# Editing an antibody against a blue copper domain protein

The target is a bacterial blue (type 1) copper domain-containing protein.

Target sequence: MTVRAGTTVTWTNHDEEPHTVAASDGSFHSPGMGTGATFSHLFPATGTFDYVCSIHPMMHGTVVVTS

Starting Fv, with VH and VL each numbered sequentially: VH: QVQLVQSGAEVKKPGSSVKVSCKASGGTFRIHYFSWVRQAPGQGLEWMGWIFPGFGLTNYAQKFQGRVIITADESSNTAYMELNSLKSEDTAVYYCAKTSHEESDDLGFRGPIGLVIWGQGTMVTVSS VL: DIVLTQTPLSLPVSLGDQASISCRSSQSVKKYGGYTYFHWYLQKPGQSPKLLIYKVSNRASGVPDRFSGSGSGTDFTLKISRVEAEDLGVYFCSQLGYSPPLTFGAGTKLELK

Predicted complex (target, then binder):
Amino acid sequence: MTVRAGTTVTWTNHDEEPHTVAASDGSFHSPGMGTGATFSHLFPATGTFDYVCSIHPMMHGTVVVTS
Amino acid sequence: QVQLVQSGAEVKKPGSSVKVSCKASGGTFRIHYFSWVRQAPGQGLEWMGWIFPGFGLTNYAQKFQGRVIITADESSNTAYMELNSLKSEDTAVYYCAKTSHEESDDLGFRGPIGLVIWGQGTMVTVSS
Amino acid sequence: DIVLTQTPLSLPVSLGDQASISCRSSQSVKKYGGYTYFHWYLQKPGQSPKLLIYKVSNRASGVPDRFSGSGSGTDFTLKISRVEAEDLGVYFCSQLGYSPPLTFGAGTKLELK
């Protein structure tokens, strides 16, 4: 997923299993997210931000932030 | 192309340890999981554990818990598997294998698409 | 741990035959993000295993369309519509989802009669 700097990104858990959203660089970490829970993070600076579910660490995603 | 090149064959005595290396080369866009899988002669595949180097996360199969240590050196793109207290039944070909995640243009999570790239295997023979 | 039971363990064929390999899991293979993380590998003689089918029915790069995968829950099947000499070897089913451990079936040896 690619967004511009200053964008707020929102995750929603659509699974029955609980998840978290945890950045590899430690810049964000959601609380536990049950079904339908949301987590938002503002991305002020450019970069590539990999994240995993800390409960299920083989689940991952990436946010690319451009100017 | 991504390739995994493993260290050479080893002959070991019972009670010793072995450390097998797996060097990744080629381009990649993502942090990937490296698994270690062994195959005794004429037998099937047995998963030993994995490492996710970017997060420093490891998991081991229960059978190997306490005997296996999986590490990675990000500066050299090399994963390692050390198996301690070797026994004759540890004689096997040891593979490293890399999973990939599908490229995603949405906010969802993706799981791994299986062990996509395999090393050539390292024969470890344990005999007295 | 999810135990995968493959049948048959040995499958003798003639070239051109249709082949079918079954894999049954001890538990329903959970879906995450709408996907079932169940895979098939082929190990040809003297080679490392190669990914053949991922997420039940998706062919890996370079895998010919005579290979097809299907299944859900606990029952999964790999079919070869017309066996060729290059298809001979050992087929392993596997589940590799969000949570370890990864498990494999015992393998099915596809061999000439």
């Amino acid at each position: 997923m690619t967004v511009r700097a200053g964008t707020t990104v929102t995750w929603t858990n659509h699974d029955e299993e609980p998840h978290t959203v945890a950045a590899s660089d430690g810049s964000f970490h959601s609380p536990g997210m049950g079904t339908g829970a949301t987590f938002s993070h503002l991305f002020p600076a450019t970069g590539t931000f990999d994240y995993v579910c800390s409960i299920h660490p083989m689940m991952h995603g990436t946010v690319v932030v451009t100017s | 192309q991504v390739q995994l090149v493993q260290s050479g064959a080893e002959v070991k005595k019972p009670g010793s340890s072995v450390k097998v290396s797996c060097k990744a080369s080629g381009g990649t866009f993502r942090i990937h999981y490296f698994s270690w899988v062994r195959q005794a002669p004429g037998q099937g595949l047995e998963w030993m554990g994995w490492i996710f180097p970017g997060f420093g996360l490891t998991n081991y199969a229960q059978k190997f818990q306490g005997r296996v240590i999986i590490t990675a050196d990000e500066s050299s793109n090399t994963a390692y598997m050390e198996l301690n207290s070797l026994k004759s039944e540890d004689t096997a070909v040891y593979y490293c294998a890399k999973t990939s995640h599908e490229e995603s243009d949405d906010l969802g999570f993706r799981g791994p698409i299986g062990l996509v790239i395999w090393g050539q295997g390292t024969m470890v023979t344990v005999s007295s | 741990d999810i135990v995968l039971t493959q049948t048959p363990l040995s499958l003798p064929v003639s070239l051109g035959d249709q082949a079918s390999i079954s894999c049954r899991s001890s538990q329903s293979v959970k879906k995450y993000g709408g996907y079932t993380y169940f895979h098939w590998y082929l190990q040809k003689p003297g080679q490392s295993p190669k990914l053949l089918i991922y997420k039940v029915s998706n062919r890996a790069s370079g895998v010919p369309d005579r290979f097809s995968g299907s299944g859900s829950g606990t029952d999964f099947t790999l079919k070869i519509s017309r066996v060729e000499a290059e298809d001979l070897g050992v087929y392993f089913c596997s589940q590799l989802g969000y949570s370890p451990p990864l498990t494999f079936g015992a393998g099915t040896k596809l061999e000439l009669k």

Every structure and binding outcome described here is a computational prediction, not a measurement.

## Trial 1

The edit is G to P at VL position 33, and the modelled interface deteriorates. The glycine backbone in CDR-L1 hydrogen-bonds to target D15. Proline restricts the backbone and has no amide hydrogen, which may matter here, but the variant cannot be placed reliably enough to tell. The starting design remains the parent.

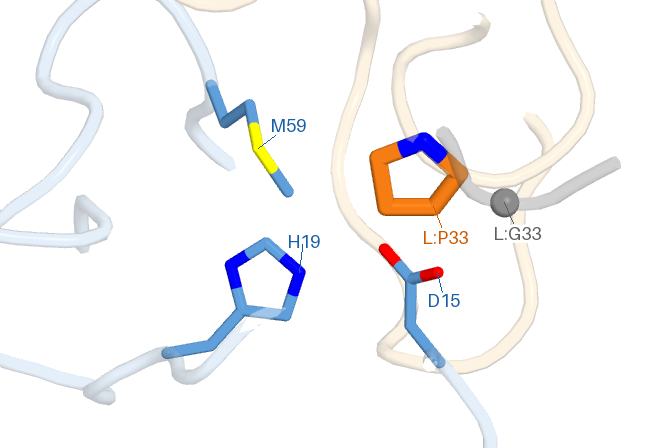
G to P at VL 33 near target D15, H19 and M59, with the old side chain gray, the new one orange and target residues blue. Here and below, any dashes link polar atoms that lie close in one sampled model; the description keeps to bonds found in a majority of the models.

## Trial 2

VH takes D to S at position 106, G to A at 111 and P to M at 112, while VL takes S to T at 99. The combination comes out ahead in the prediction and becomes the parent.

VH S106 grazes target T12 and H14, where aspartate had no stable contact, while VH 111 and 112 give up their contacts with target M58. VL 99 still brushes target H56. These shifts do not clearly explain the gain.

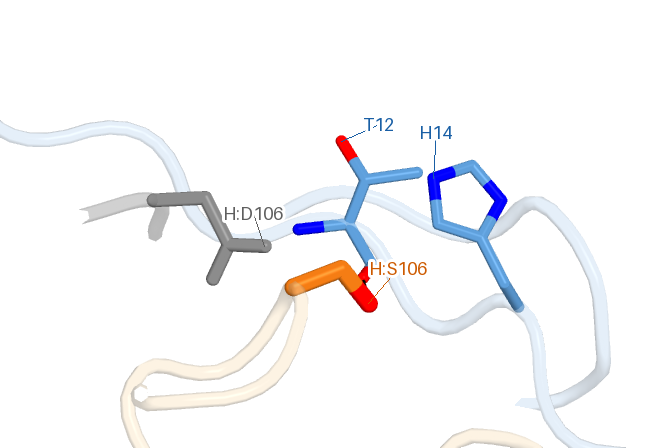
D to S at VH 106 beside target T12 and H14, with the old binder superimposed on the new pose.

## Trial 3

The VH edits are L to N at position 57, T to S at 99 and H to D at 101. Predicted binding is essentially unchanged, so the parent stays. None of the new residues holds a contact, and VH 57 loses its light touch on target P57. New hydrogen bonds from VH E103 and S106 to the target backbone bring no net benefit.

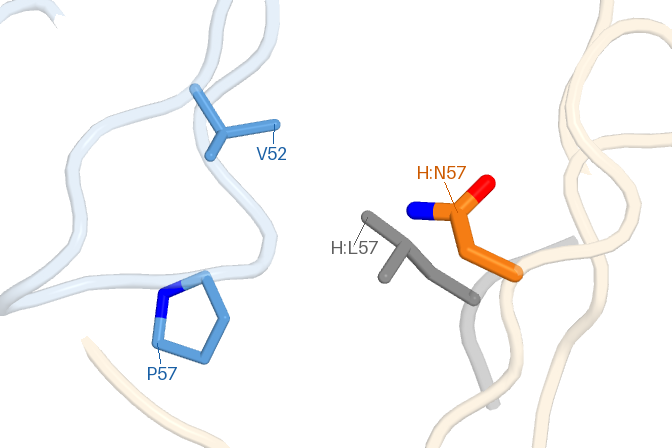
L to N at VH 57, with target V52 and P57.

## Trial 4

With F to L at VH position 52, D to M at VH 105 and V to L at VL 29, the modelled interface improves. All three carry forward.

VH L52 rests against target H60 as phenylalanine did, and VL 29 stays out of contact. VH M105 packs against target M59, which aspartate only skimmed, and VL L102 gains target M58. A nonpolar side chain plausibly suits this methionine patch better than a charge, though no edit is tested alone.

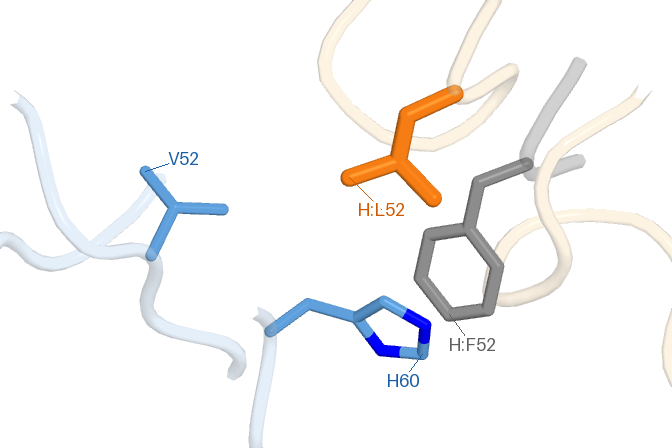
F to L at VH 52, with target V52 and H60.

## Trial 5

This trial combines F to L at VH position 55, L to I at VH 57, L to F at VH 107 and Y to F at VL 32. It is predicted to diminish binding and is dropped.

VH 55 loses target Y51 and V52. VH 107 keeps its packing but loses its backbone hydrogen bonds to target W11 and Y51. VL 32 moves from target E17 and H19 to H56, and VH 57 remains marginal. Any of these could contribute.

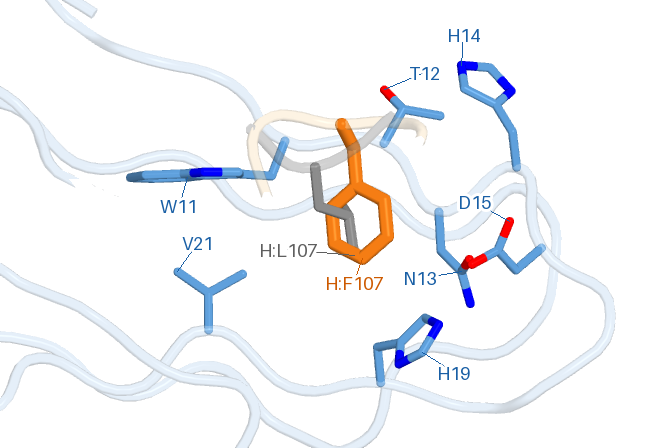
L to F at VH 107, with target W11, T12, N13 and H19.

## Trial 6

L to K at VH position 107 comes out far behind the parent in the prediction. Leucine, in CDR-H3, lies against target W11, T12, N13 and H19, with backbone hydrogen bonds to W11 and Y51. Lysine retains only a faint contact with W11. Its charged tip is probably a poor fit for this sheltered spot.

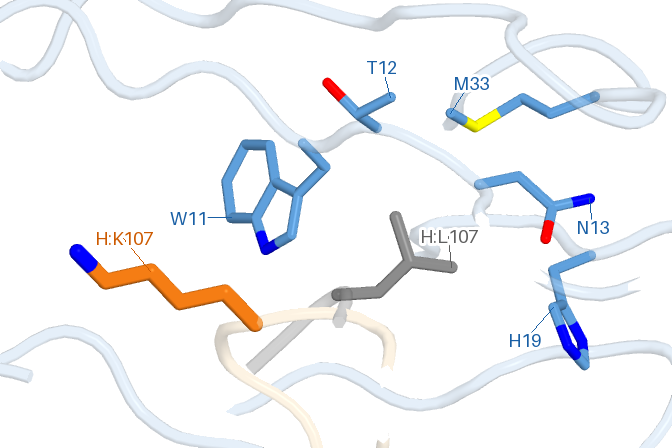
L to K at VH 107, with target W11, T12, N13 and H19.

## Trial 7

L to V at VH position 107 is predicted to diminish binding sharply, so leucine stays. Valine only grazes target W11 and T12, and the backbone hydrogen bonds disappear. Being nonpolar is evidently not enough: valine is shorter and branches next to the backbone, so it probably cannot fill the same space.

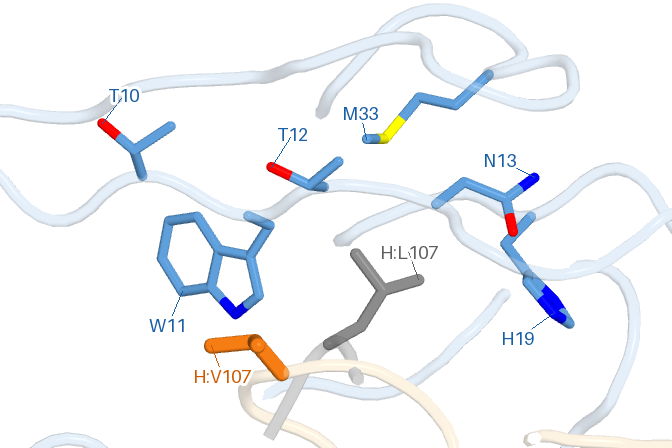
L to V at VH 107, with target W11, T12, N13 and H19.

## Trial 8

T to S at VH position 99, now on its own, comes out ahead in the prediction and gives the new parent. Neither residue holds a target contact. Elsewhere, VH Y33 gains a hydrogen bond to target H60, while VH F55 leaves target S24 and VL K30 and Y32 leave target E17. Removing a methyl group at the base of CDR-H3 may let the loops settle differently.

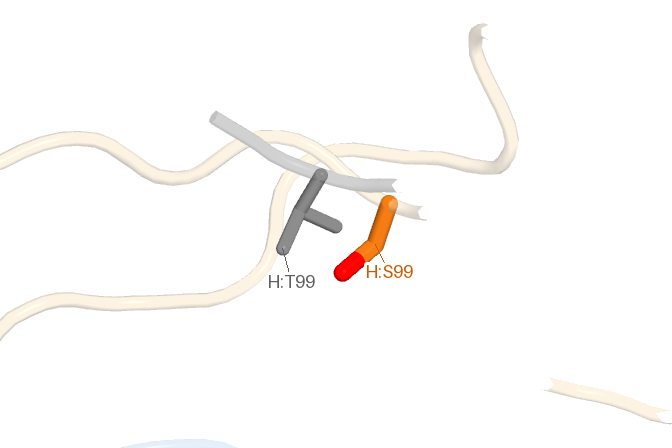
T to S at VH 99, with no target residue close enough to draw.

## Trial 9

With M to A at VH position 112, the modelled interface deteriorates greatly, and methionine stays. In this parent, VH M112 forms a backbone-to-backbone hydrogen bond with target M58. Alanine only brushes M58, and the bond from VH Y33 to target H60 also goes. The long side chain may hold the backbone in position.

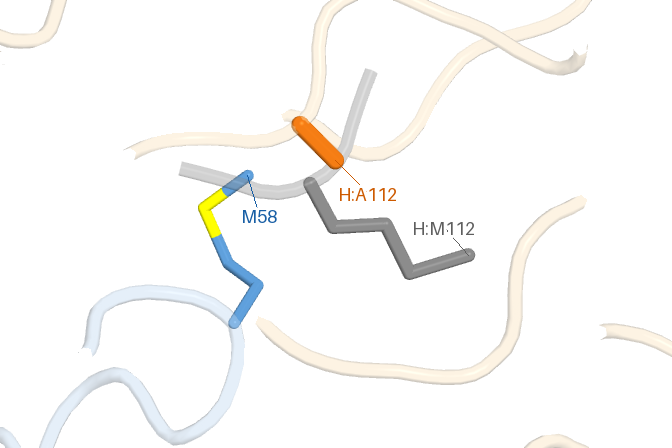
M to A at VH 112, beside target M58.

## Trial 10

The edits are F to Y at VH position 55, L to D at VH 107 and K to N at VL 31. Together they come out behind in the prediction and are discarded.

VH Y55 adds hydrogen bonds to target G61 and T62. VH D107 bonds to target T12 and H14 but gives up leucine's packing, while VL 31 still grazes target E17. Given the earlier edits at 107, lost packing is the likely cost, though it is not isolated here.

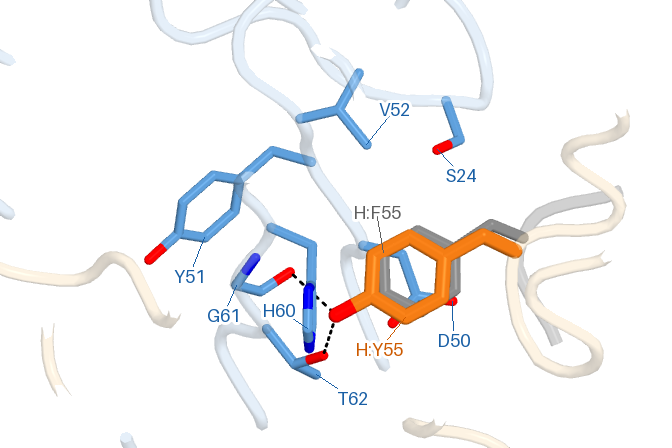
F to Y at VH 55, with target D50, V52, H60, G61 and T62.

## Trial 11

R to G at VH position 110 is predicted to diminish binding severely, and the parent is kept. Arginine lies against target H60 and pairs with it backbone to backbone. Glycine removes the side chain and may loosen the loop, but its pose is too uncertain to show which contacts survive.

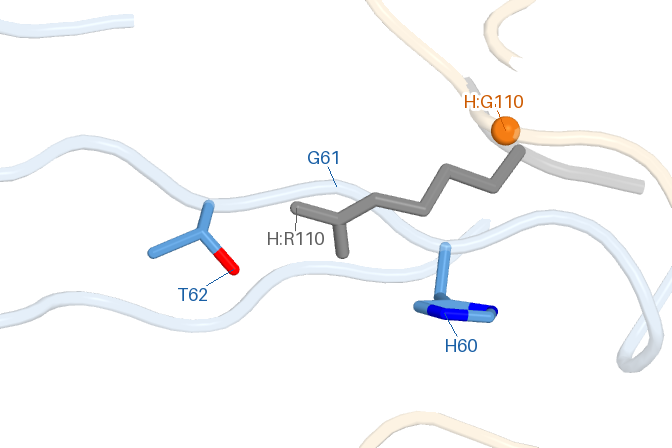
R to G at VH 110, with target H60, G61 and T62.

## Trial 12

L to F at VH position 107, this time alone, comes out behind the parent in the prediction. The ring keeps target T12, N13 and H19 and reaches M33, but loses W11, V21 and the backbone bond to Y51. Neighbouring VH S106 also loses its bond to target H14. The extra bulk seems to displace the loop, though at less cost than lysine or valine.

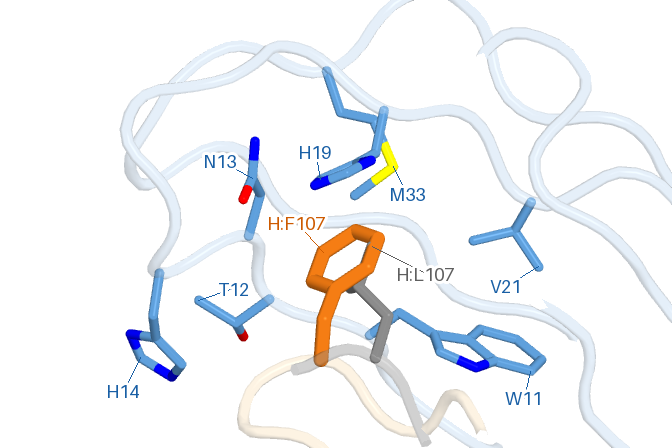
L to F at VH 107, with target W11, T12, N13, H19, V21 and M33.

## Trial 13

After F to I at VH position 109, the modelled interface deteriorates markedly, so phenylalanine stays. Its ring sits among target H19, Y51, V52, C53, M59 and H60, whereas isoleucine reaches only M59 and H60. A broad, flat side chain appears necessary to span this site.

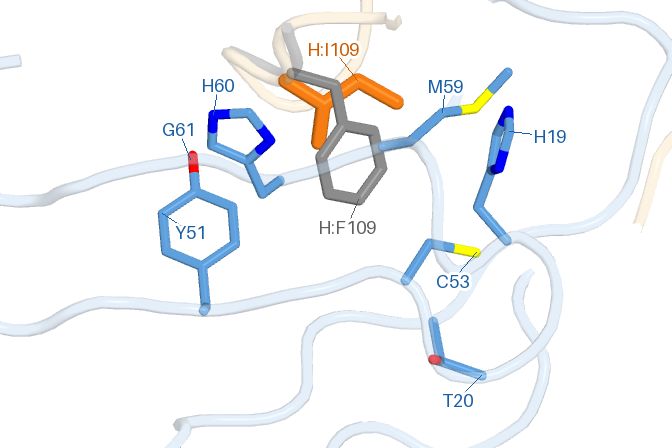
F to I at VH 109, with target H19, Y51, C53, M59 and H60.

## Trial 14

F to W at VH position 55 comes out about level in the prediction and is not adopted. Tryptophan keeps the packing against target D50, V52 and H60 and adds a hydrogen bond to the Y51 backbone, while VH Y33 loses its bond to target H60. This CDR-H2 position seems to have room for a larger ring without rewarding it.

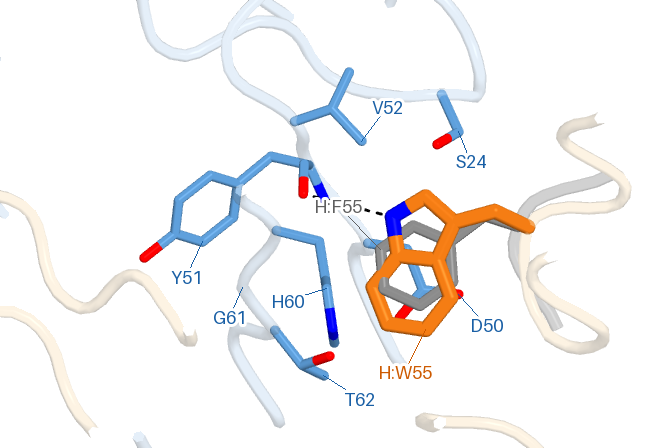
F to W at VH 55, with target D50, Y51, V52 and H60.

## Trial 15

VH takes M to S at position 105 and M to P at 112, while VL takes Y to N at 35 and T to S at 99. The set is predicted to diminish binding, and none is kept.

VH 105 and VL 99 lose their light contacts around target I55 to M59, and VL 35 has none either way. VH P112 packs against target M58 but loses the backbone bond, which fits proline's missing amide hydrogen. The cost may be shared.

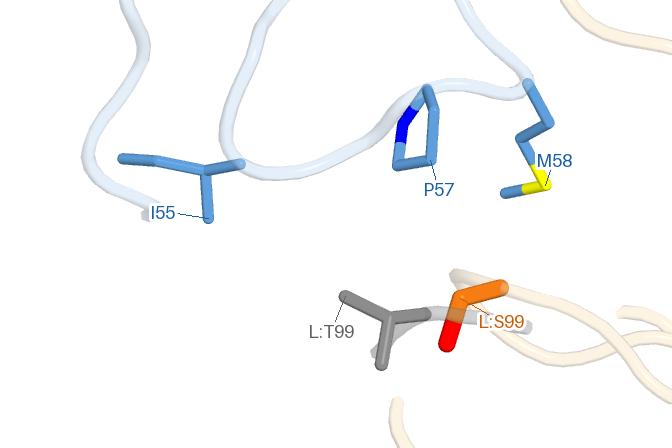
T to S at VL 99, with target I55, P57 and M58.

## Trial 16

I to T at VH position 113 is predicted to boost binding, and this variant becomes the parent. Neither side chain holds a target contact, so the contacts leave the gain unexplained. An indirect effect on the shape of CDR-H3 is possible.

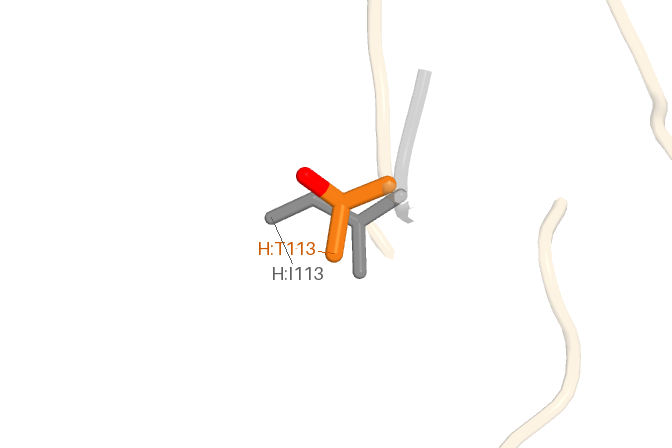
I to T at VH 113, with no target residue close enough to draw.

## Trial 17

H to D at VH position 101 comes out far behind in the prediction and is dropped. Histidine has no stable target contact, and aspartate just touches target H60, but VH Y33 and R110 each lose a hydrogen bond to H60. The new charge may disturb that network. The same edit was part of a neutral set in trial 3, so its effect probably depends on its surroundings.

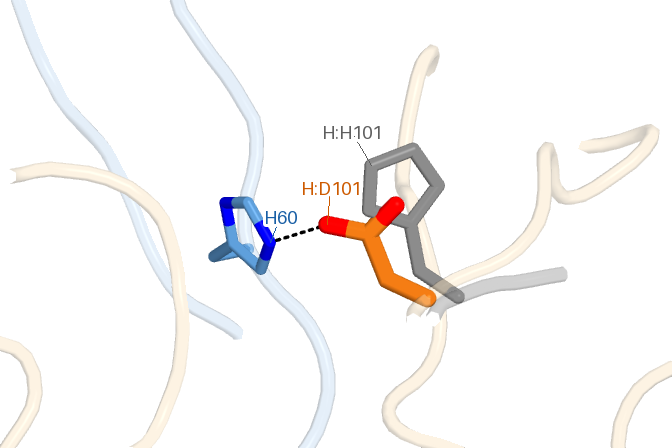
H to D at VH 101, near target H60.

## Trial 18

With S to H at VH position 106, the modelled interface deteriorates steeply, and the parent stands. Serine hydrogen-bonds to the backbone of target T12 and H14. Histidine trades these bonds for packing against H14 and a bond to D15, while VH L107 loses its backbone bond to target Y51. The ring probably crowds the loop out of place.

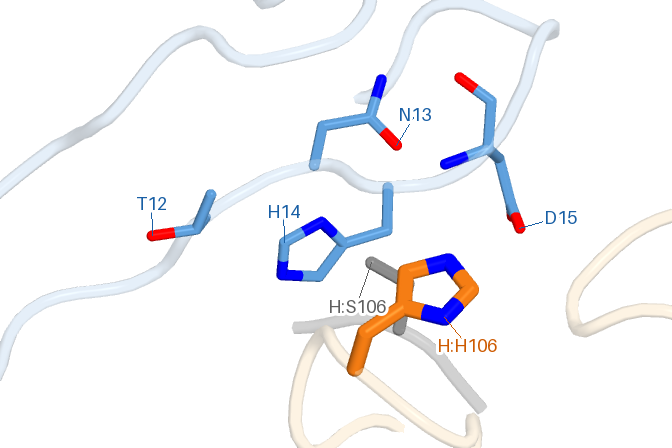
S to H at VH 106, with target T12, N13, H14 and D15.

## The best design

The design from trial 16 is the best overall. It comes out far ahead of the start in the prediction, with moderate confidence in its modelled interface. It carries VH L52, S99, M105, S106, A111, M112 and T113, plus VL L29 and T99.

Final sequence: VH: QVQLVQSGAEVKKPGSSVKVSCKASGGTFRIHYFSWVRQAPGQGLEWMGWILPGFGLTNYAQKFQGRVIITADESSNTAYMELNSLKSEDTAVYYCAKSSHEESMSLGFRAMTGLVIWGQGTMVTVSS VL: DIVLTQTPLSLPVSLGDQASISCRSSQSLKKYGGYTYFHWYLQKPGQSPKLLIYKVSNRASGVPDRFSGSGSGTDFTLKISRVEAEDLGVYFCSQLGYTPPLTFGAGTKLELK

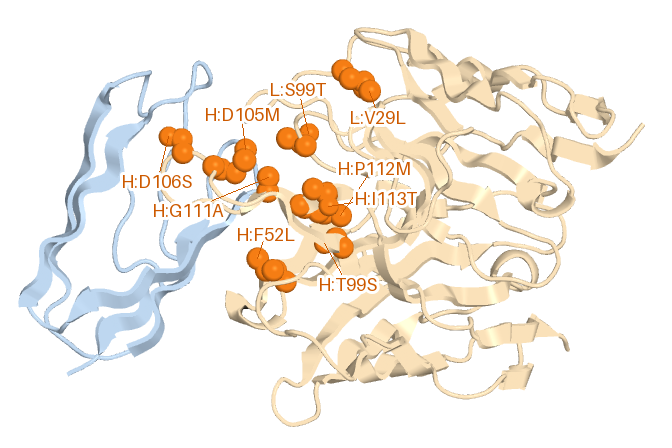
The final complex, with the target pale blue, the binder pale orange and side chains that differ from the start as orange spheres.

## What this target wants from a binder

The predictions favor an interface carried by CDR-H3, with snug side chains that let its backbone hydrogen-bond to the target. They favor a small polar serine at VH 106 beside target T12 and H14, leucine at VH 107 against target W11 to N13, H19 and V21, and phenylalanine at VH 109 between target H19, Y51 and M59. Arginine at VH 110 and methionine at VH 112 anchor the loop at target H60 and M58.

Around this core, either phenylalanine or tryptophan suits VH 55. VH Y33 and W50, with VL L96, Y98 and P100, cover the target's I55 to M58 loop. Serine at VH 99 and threonine at VH 113 are favored without direct contact.

The predictions disfavor bulk at VH 106, a charge or a different size at VH 107, trimming VH 109, 110 or 112, aspartate at VH 101 in the final setting, and proline at VL 33. New hydrogen bonds are not predicted to pay when they displace the core's packing or backbone bonds.